Interviewer: What is the target?

Designer: An inner membrane protein of the DUF1819 family from Levilactobacillus, or possibly one domain of it.

Interviewer: And the site?

Designer: A helical surface that mixes charged and nonpolar side chains. The binder is a nanobody of 119 residues. Every structure here is a model, and every verdict on whether binding rises, falls or holds is computed, not measured.

Interviewer: The target sequence is: MAQYSASMITHSFWFDEFSQYLALREQGIDDDDIRLMSIDENYFQQRSKARARDMIRTVQRRAGVLDEDYFDLFPSLDLANQKLMNLIAILKLNHLFDDFMYEVYRSELLLGDAKLHSYEVEAFFNQKQVSSPQIATWTEQTIHRLSGTFKTFLREADLLEDQSDFDLVKRPLLDTRLEVLLQAKGATRQLAALLGR

The starting nanobody is: EVQLQESGGGLVQAGGSLRLSCAASGRPISRYFMGWFRQAPGKEREFVAEIMPRSGIAYYADSVKGRFTISRDNAKNTVYLQMNSLKPEDTAVYYCAARRPGYPSPQYWGQGTQVTVSS

Modelled complex:
């Protein structure tokens, strides 16, 4: 049984922070020291100590679902593909968002419609509430905030562009090396979603 | 400093095979992207293949996919390029290269080995 979480509603995409974190790791600074830099020195320029603590914990968890092959590749990627790697980490950590990418985003690429309407996002969550006892207990407010978070993250990853009545669905230009790495690591759902296959 | 020495080049008939070797000294290659590049007369040096330091995941130029295989033996500090189904277009000087993660291009290069494919 898949475990679903709504914890993303309090999180940001944090690409700049993710990138800075990986650079500090490359310098050999351990995770405990990076956490102290975030909280005590506000290295990542967050609005409060509480936010700095939440941010670095989340970024470290996101990086923790990737291995060193991803980190070795990251500096060689252009900005767009670096953001895609950040997104991939988030998808690996959040199963519901991974489902949204595979079932909703991917479907828009396959059908060639290129438009994601609010009713399609609502249909996804309605179906999940019917099929998952866990999600069935979530409030309408929680679902609404998750919907907004998913769209915001995809816009920051340049996979959606906000229009008045819908989001324009954008196909990424995936770096061949990232594609090969995703295949080799068994990230077949994420790769299928990004390629529209 | 990493010193790289290629070997295994030569003359081969089209459709044939060669295995190139690149012996490294000075530093272990285990933490480098190791690669092969080639330069035909009158042309610019071009990427052929590269292998990641940890996992051995490899990347290939489209022109060689399915025919060439890069591999490494960290215990021998050596990188290989197995070249099968060779074509006259593969004729070039082949260079071994070492690239640190985080850098867009190699820092260390070998002297090169000539591969000539006759029709």
């Amino acid at each position: 049984m898949a475990q679903y979480s709504a914890s993303m509603i309090t999180h940001s995409f944090w690409f700049d922070e993710f990138s800075q974190y990986l650079a500090l790791r490359e310098q050999g600074i351990d995770d405990d020291d990076i956490r102290l830099m975030s909280i005590d020195e506000n290295y990542f320029q967050q609005r409060s100590k509480a936010r700095a603590r939440d941010m670095i914990r989340t970024v470290q968890r996101r990086a923790g679902v990737l291995d060193e092959d991803y980190f070795d590749l990251f500096p060689s990627l252009d900005l767009a593909n670096q953001k895609l790697m950040n997104l991939i980490a988030i998808l690996k950590l959040n199963h519901l968002f991974d489902d949204f990418m595979y079932e909703v985003y991917r479907s828009e690429l396959l059908l060639g419609d290129a438009k994601l309407h609010s009713y399609e996002v609502e249909a996804f969550f309605n179906q999940k509430q019917v099929s998952s006892p866990q999600i069935a207990t979530w409030t309408e407010q929680t679902i609404h905030r998750l919907s907004g978070t998913f769209k915001t993250f995809l816009r920051e990853a340049d996979l959606l562009e906000d229009q008045s009545d819908f989001d324009l669905v954008k196909r990424p230009l995936l770096d061949t090396r990232l594609e090969v790495l995703l295949q080799a690591k068994g990230a077949t759902r994420q790769l299928a979603a990004l390629l529209g296959r | 400093e990493v010193q790289l020495q290629e070997s295994g080049g030569g003359l081969v008939q089209a459709g044939g095979s060669l295995r190139l070797s690149c012996a490294a000294s000075g530093r272990p290659i285990s933490r480098y992207f190791m690669g092969w590049f080639r330069q035909a007369p009158g042309k610019e040096r071009e990427f052929v293949a590269e292998i990641m330091p940890r996992s051995g995941i490899a990347y290939y130029a489209d022109s060689v996919k399915g025919r060439f295989t890069i591999s490494r033996d960290n215990a021998k500090n050596t990188v290989y390029l197995q070249m099968n189904s060779l074509k006259p277009e593969d004729t070039a000087v082949y260079y071994c290269a070492a690239r640190r993660p985080g850098y867009p291009s190699p820092q260390y290069w070998g002297q090169g080995t000539q591969v000539t494919v006759s029709s």

With each chain numbered sequentially, not by an antibody scheme, how do they meet?

Designer: The binder's CDR2 lies against the target's acidic E68, D69 and D72 and reaches R177, V180 and A184 in a second stretch. CDR1 and CDR3 also touch D72, and the binder's R99 hydrogen-bonds to the target's S76, though it sits near the like-charged R177.

Interviewer: Each candidate is compared with the running best, initially this design. Would you expect R54T to destabilise the complex?

Designer: Yes, it is likely destabilised. The binder's R54, in CDR2, packs against the target's E68 and forms salt bridges with E68 and D72. Threonine is short and uncharged, so it presumably cannot replace those links, and the model no longer places the binder reliably. R54 stays.

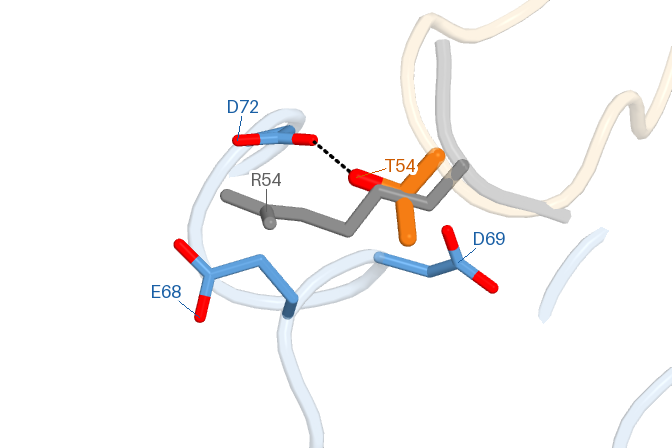
R54T near the target's E68, D69 and D72, with the old side chain in gray, the new one in orange and target residues in blue. The close-ups each come from a single predicted structure, whose polar contacts are dashed; the text follows the consensus of the predictions, so the two can differ.

Interviewer: Is binding lower or higher after S55K?

Designer: Lower, by prediction. S55 in CDR2 hydrogen-bonds to the target's D69, and with lysine there is no dependable binding arrangement. A positive charge beside an aspartate sounds attractive, but lysine may be too long for a spot where a small hydroxyl fits. The serine is kept.

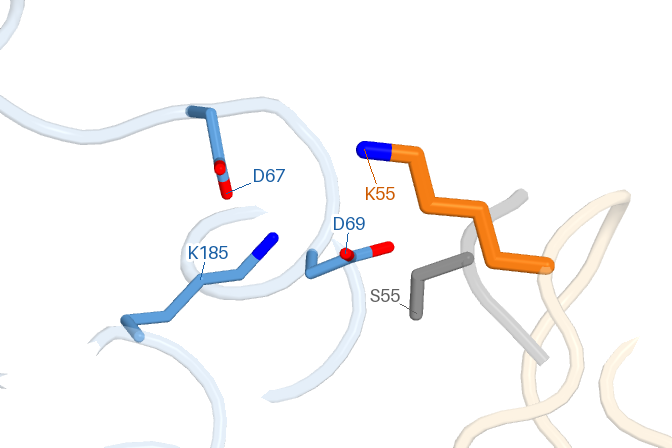
S55K with the target's D67, D69 and K185.

Interviewer: What would you expect I57E/G102N to do to the strength of binding, if anything?

Designer: Probably weaken it. I57 in CDR2 rests on the target's A184, while G102 in CDR3 only grazes P75. The candidate's position on the target becomes uncertain. Glutamate may be a poor partner for alanine's methyl group, or asparagine may restrict a loop that needs glycine's freedom. I cannot separate the two, and neither is retained.

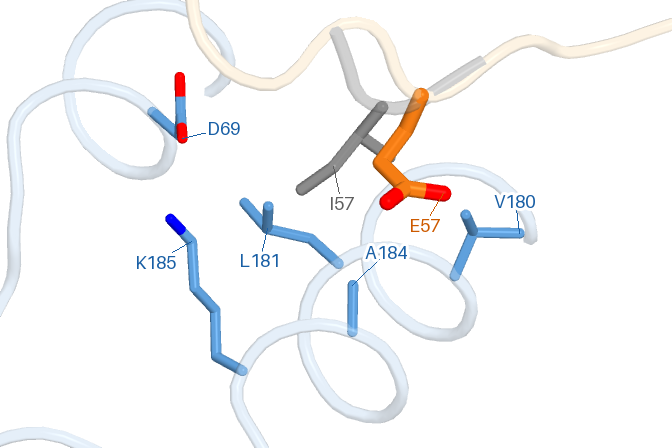
I57E among the target's D69, V180, L181, A184 and K185.

Interviewer: How do you rate I29V/R100L: helps, hurts or neutral?

Designer: Neutral, as predicted binding is about the same. Neither position 29 in CDR1 nor position 100 in CDR3 touches the target consistently, before or after. Trimming an isoleucine and removing a charge away from the contacts makes little net difference, so the starting design remains the running best.

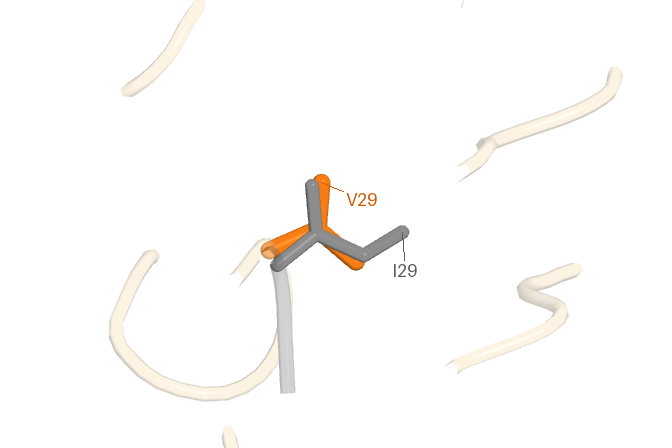
I29V, with no target residue close enough to draw.

Interviewer: Does the R31S/R100L candidate bind less well than the running best?

Designer: No, it is predicted to bind better. The contacts do not explain why, since neither position 31 in CDR1 nor position 100 holds on to the target in either design. Removing two arginines lowers the binder's positive charge and could alter its loops. R100L also appeared in the neutral pair, which hints at a role for R31S, but neither is tested alone. Both are carried forward.

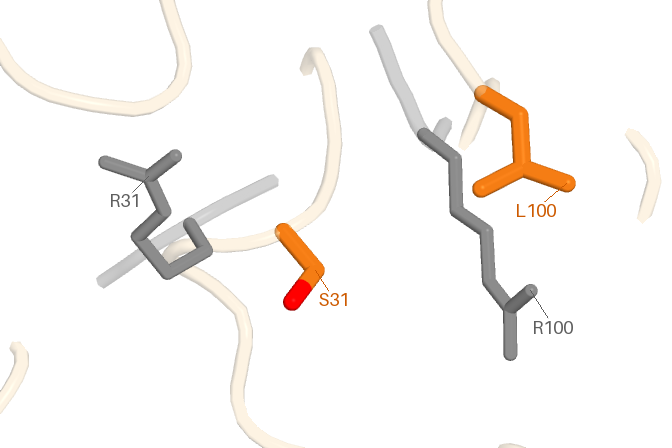
R31S/R100L, with no target residue close enough to draw.

Interviewer: Would you categorise I57V/Y59D as affinity-enhancing, affinity-reducing or affinity-neutral?

Designer: Strongly affinity-reducing, in the prediction. These CDR2 residues cover the second stretch of the site, I57 against the target's A184 and Y59 against R177 and V180. With both shortened, the model finds no convincing fit. Aspartate could in principle pair with R177, but it lacks tyrosine's broad ring. Lost packing is a plausible cause, though either substitution could be responsible. Both are dropped.

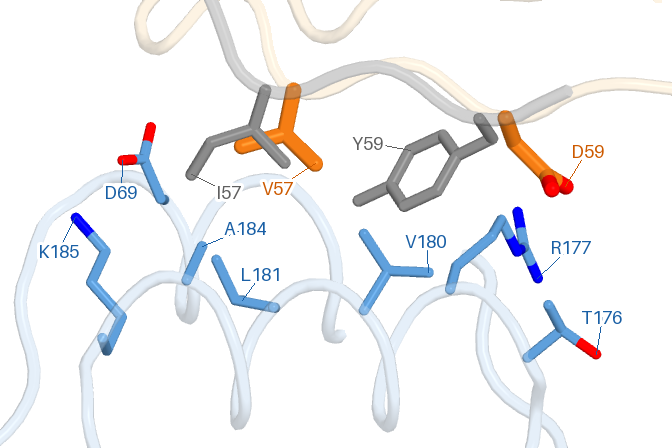
I57V/Y59D with target residues including R177, V180 and A184.

Interviewer: Would you expect E50D/Y59N to make the complex less stable?

Designer: Yes, likely much less stable. The binder's E50, in CDR2, has no lasting contact with the target, whereas Y59 again gives up the ring that lies on R177 and V180. The binder's placement becomes unreliable. Both candidates with a small polar residue at 59 fare badly, suggesting that the ring matters, although each has a second substitution. The running best stands.

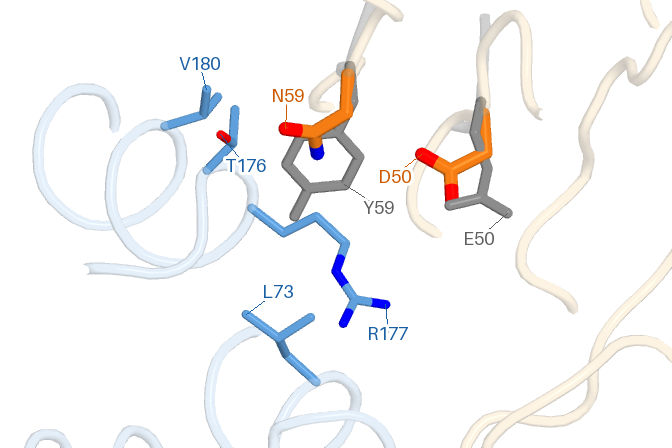
E50D/Y59N with the target's L73, T176, R177 and V180.

Interviewer: After M52F, is binding lower or higher?

Designer: Higher, as computed. M52 in CDR2 packs against the target's D69. Phenylalanine keeps that contact and also reaches L73 and L181, joining the two stretches of the site. Its rigid, flat ring probably covers those leucines better than a flexible methionine, shielding nonpolar surface from water. M52F joins the running best.

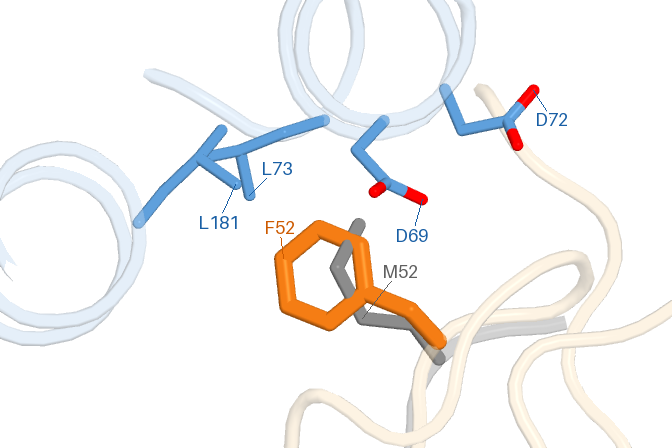
M52F with the target's D69, D72, L73 and L181.

Interviewer: What, if anything, should S55R/P101F do to binding strength?

Designer: Probably weaken it a great deal. S55 supplies the hydrogen bond to the target's D69, and P101 in CDR3 sits against D72. With both enlarged, no trustworthy arrangement emerges. Arginine echoes the lysine result, so position 55 may lack room for a long side chain, but replacing the proline could also disturb CDR3. Neither is adopted.

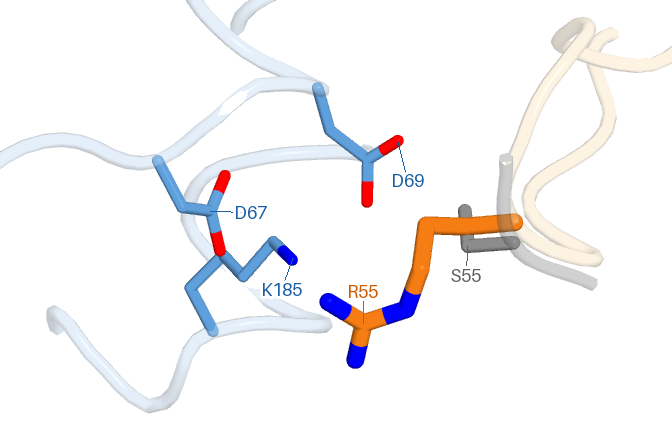
S55R with the target's D67, D69 and K185.

Interviewer: Does F52R help, hurt or make no difference?

Designer: It hurts predicted binding badly. The binder's F52 lies on the target's D69, L73 and L181, and with arginine the model cannot settle on a placement. Despite the acidic residues nearby, a charged group is probably costly to bury against the leucines. Phenylalanine stays.

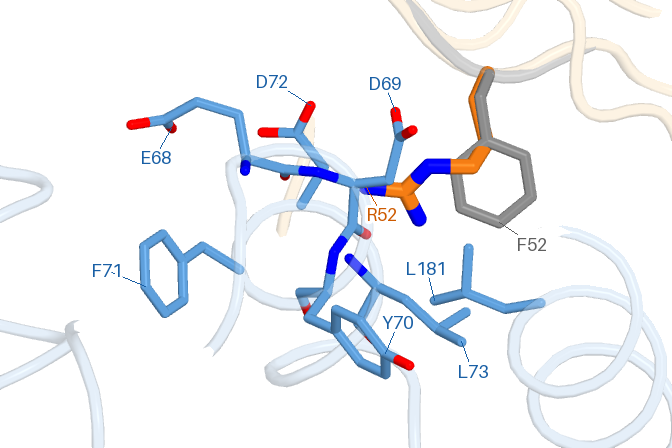
F52R with target residues including D69, D72, L73 and L181.

Interviewer: Does the P106K candidate bind less well than the running best?

Designer: No, the prediction is that it binds better. Position 106 in CDR3 makes no persistent contact as either proline or lysine, but the binder's nearby P104 now packs against the target's P75 and S76. Proline restricts the backbone, so removing it may let the loop settle onto that edge of the site. The benefit looks indirect, and P106K is carried forward.

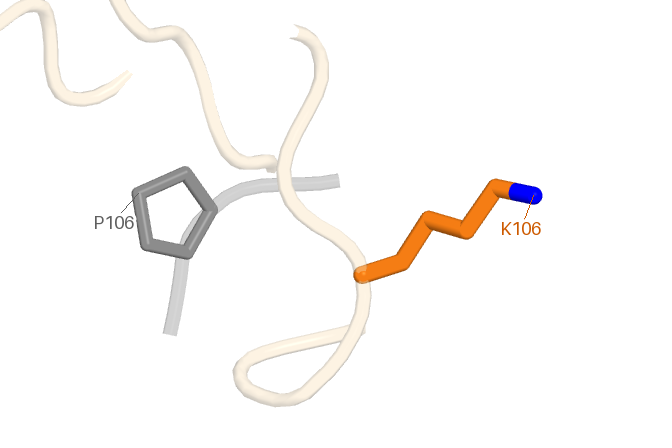
P106K, with no target residue close enough to draw.

Interviewer: Which category fits P101L: affinity-enhancing, affinity-reducing or affinity-neutral?

Designer: Affinity-reducing, according to the model. Leucine still touches the target's D72, as proline does, but the surroundings shift. The binder's P104 leaves P75 and S76, its Y103 and S105 respectively take over those partners, and its F33 gains contact with L73. New contacts need not make a better interface. P101 probably holds CDR3 in a more favorable shape, and it is kept.

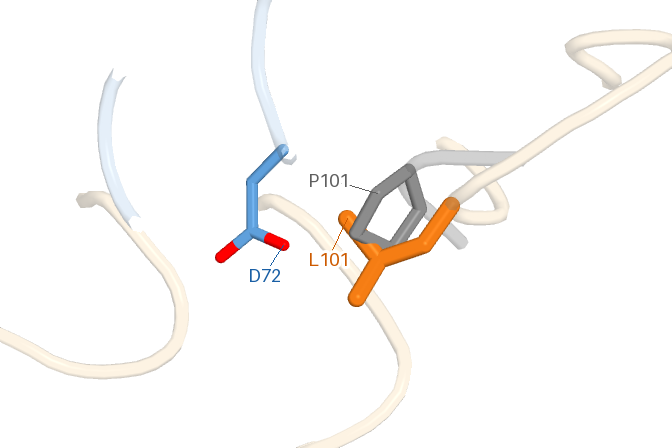
P101L beside the target's D72.

Interviewer: Would you expect P53L to destabilise the complex?

Designer: Yes, likely severely. In the running best, P53 in CDR2 packs against the target's D72, and with leucine the binding arrangement becomes doubtful. This proline lies between the binder's F52 and R54, so it may brace the turn that presents both. Leucine could loosen that turn or crowd D72. The proline remains.

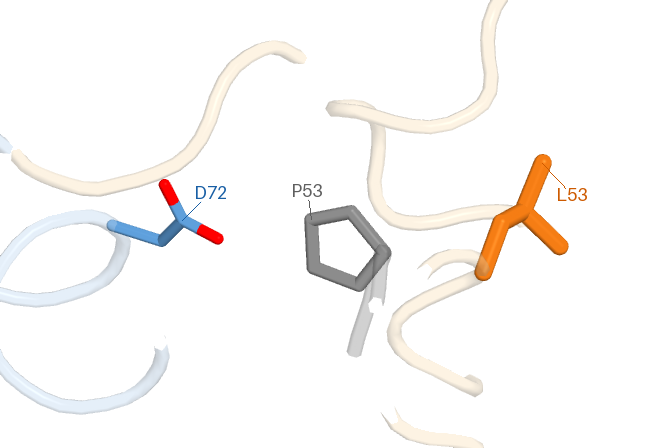
P53L beside the target's D72.

Interviewer: Is binding lower or higher with F52V/S55N?

Designer: Much lower, by prediction. Valine is nonpolar but probably too short to span the target's D69, L73 and L181 as F52 does. Asparagine can form hydrogen bonds, though perhaps not with the geometry that S55 offers D69. The model gives no reliable fit, and the blame cannot be divided between them. Both are discarded.

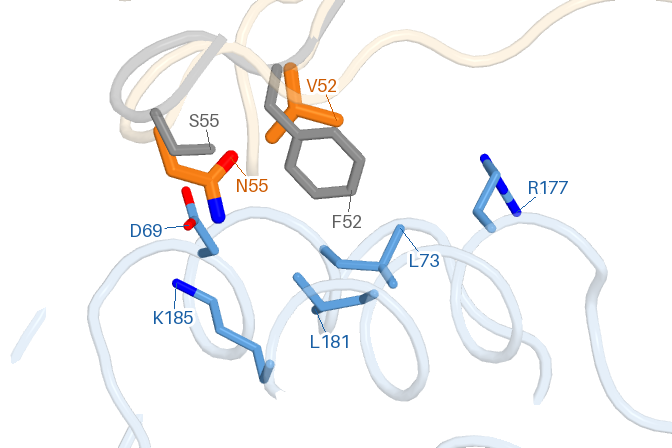
F52V/S55N with the target's D69, L73, R177, L181 and K185.

Interviewer: What would you expect F33V/P104V to do to the strength of binding?

Designer: Probably weaken it sharply. F33 in CDR1 packs against the target's D72, and P104 in CDR3 against P75 and S76. With valine at both, it is unclear where the binder would sit. One substitution removes an aromatic surface and the other a backbone constraint, and either might account for the result. The running best is unchanged.

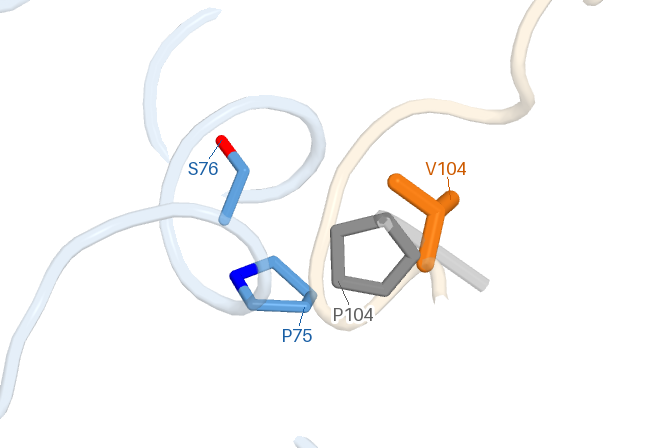
P104V with the target's P75 and S76.

Interviewer: And your rating of F52G: helps, hurts or neutral?

Designer: It hurts, with a large predicted loss. Glycine has no side chain, and position 52 loses its hold on the target's D69, L73 and L181 without gaining any steady contact. As a lone substitution, it supports the view that this spot needs nonpolar bulk. F52 is retained.

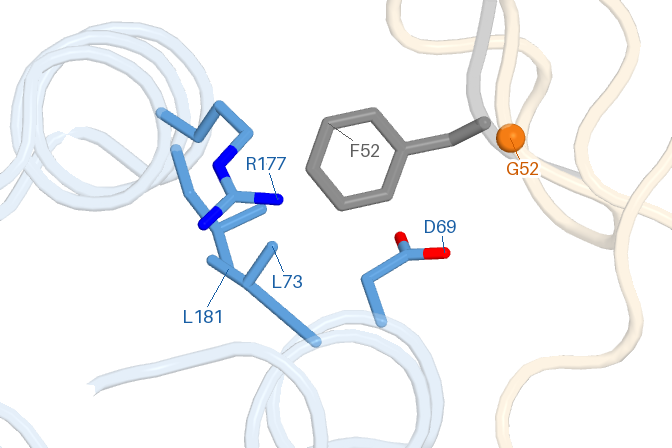
F52G with the target's D69, L73, R177 and L181.

Interviewer: Which design comes out best overall?

Designer: The one carrying R31S/M52F/R100L/P106K. It is predicted to bind far better than the start, with a confidently modelled interface, although the binder's R99 no longer hydrogen-bonds to the target's S76 and still lies near R177.

Its sequence is: EVQLQESGGGLVQAGGSLRLSCAASGRPISSYFMGWFRQAPGKEREFVAEIFPRSGIAYYADSVKGRFTISRDNAKNTVYLQMNSLKPEDTAVYYCAARLPGYPSKQYWGQGTQVTVSS

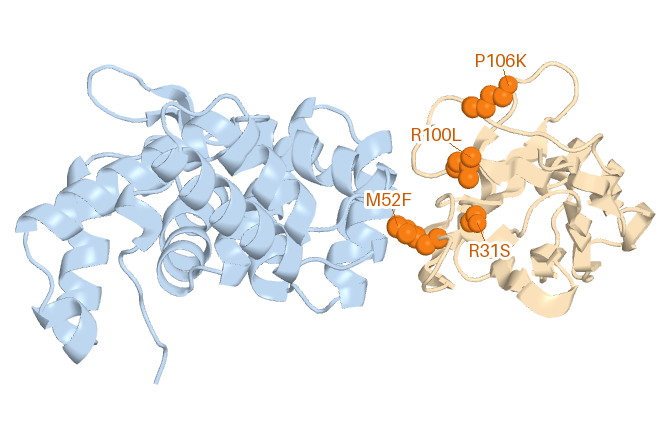
The whole final complex, with the target in pale blue, the binder in pale orange and side chains that differ from the start as orange spheres.

Interviewer: So what does this target want from a binder?

Designer: The predictions favor an interface centered on CDR2. They call for a large nonpolar ring at 52 over the target's L73 and L181, proline at 53 against D72, arginine at 54 to pair with E68 and D72, and a small serine at 55 bonding to D69. They also support keeping the binder's F33, I57 and Y59 for packing, though that evidence comes only from paired substitutions.

In CDR3 they favor proline at 101, and lysine over proline at 106, with P104 resting on the target's P75 and S76. Away from the contacts, they prefer serine at 31 together with leucine at 100.

They argue against shrinking or charging position 52, replacing the prolines at 53 and 101, and adding long positive side chains merely because the site is acidic. In these models, charge pays off where the geometry suits it, as at R54, while the rest of the interface appears to depend on close packing and loop shape.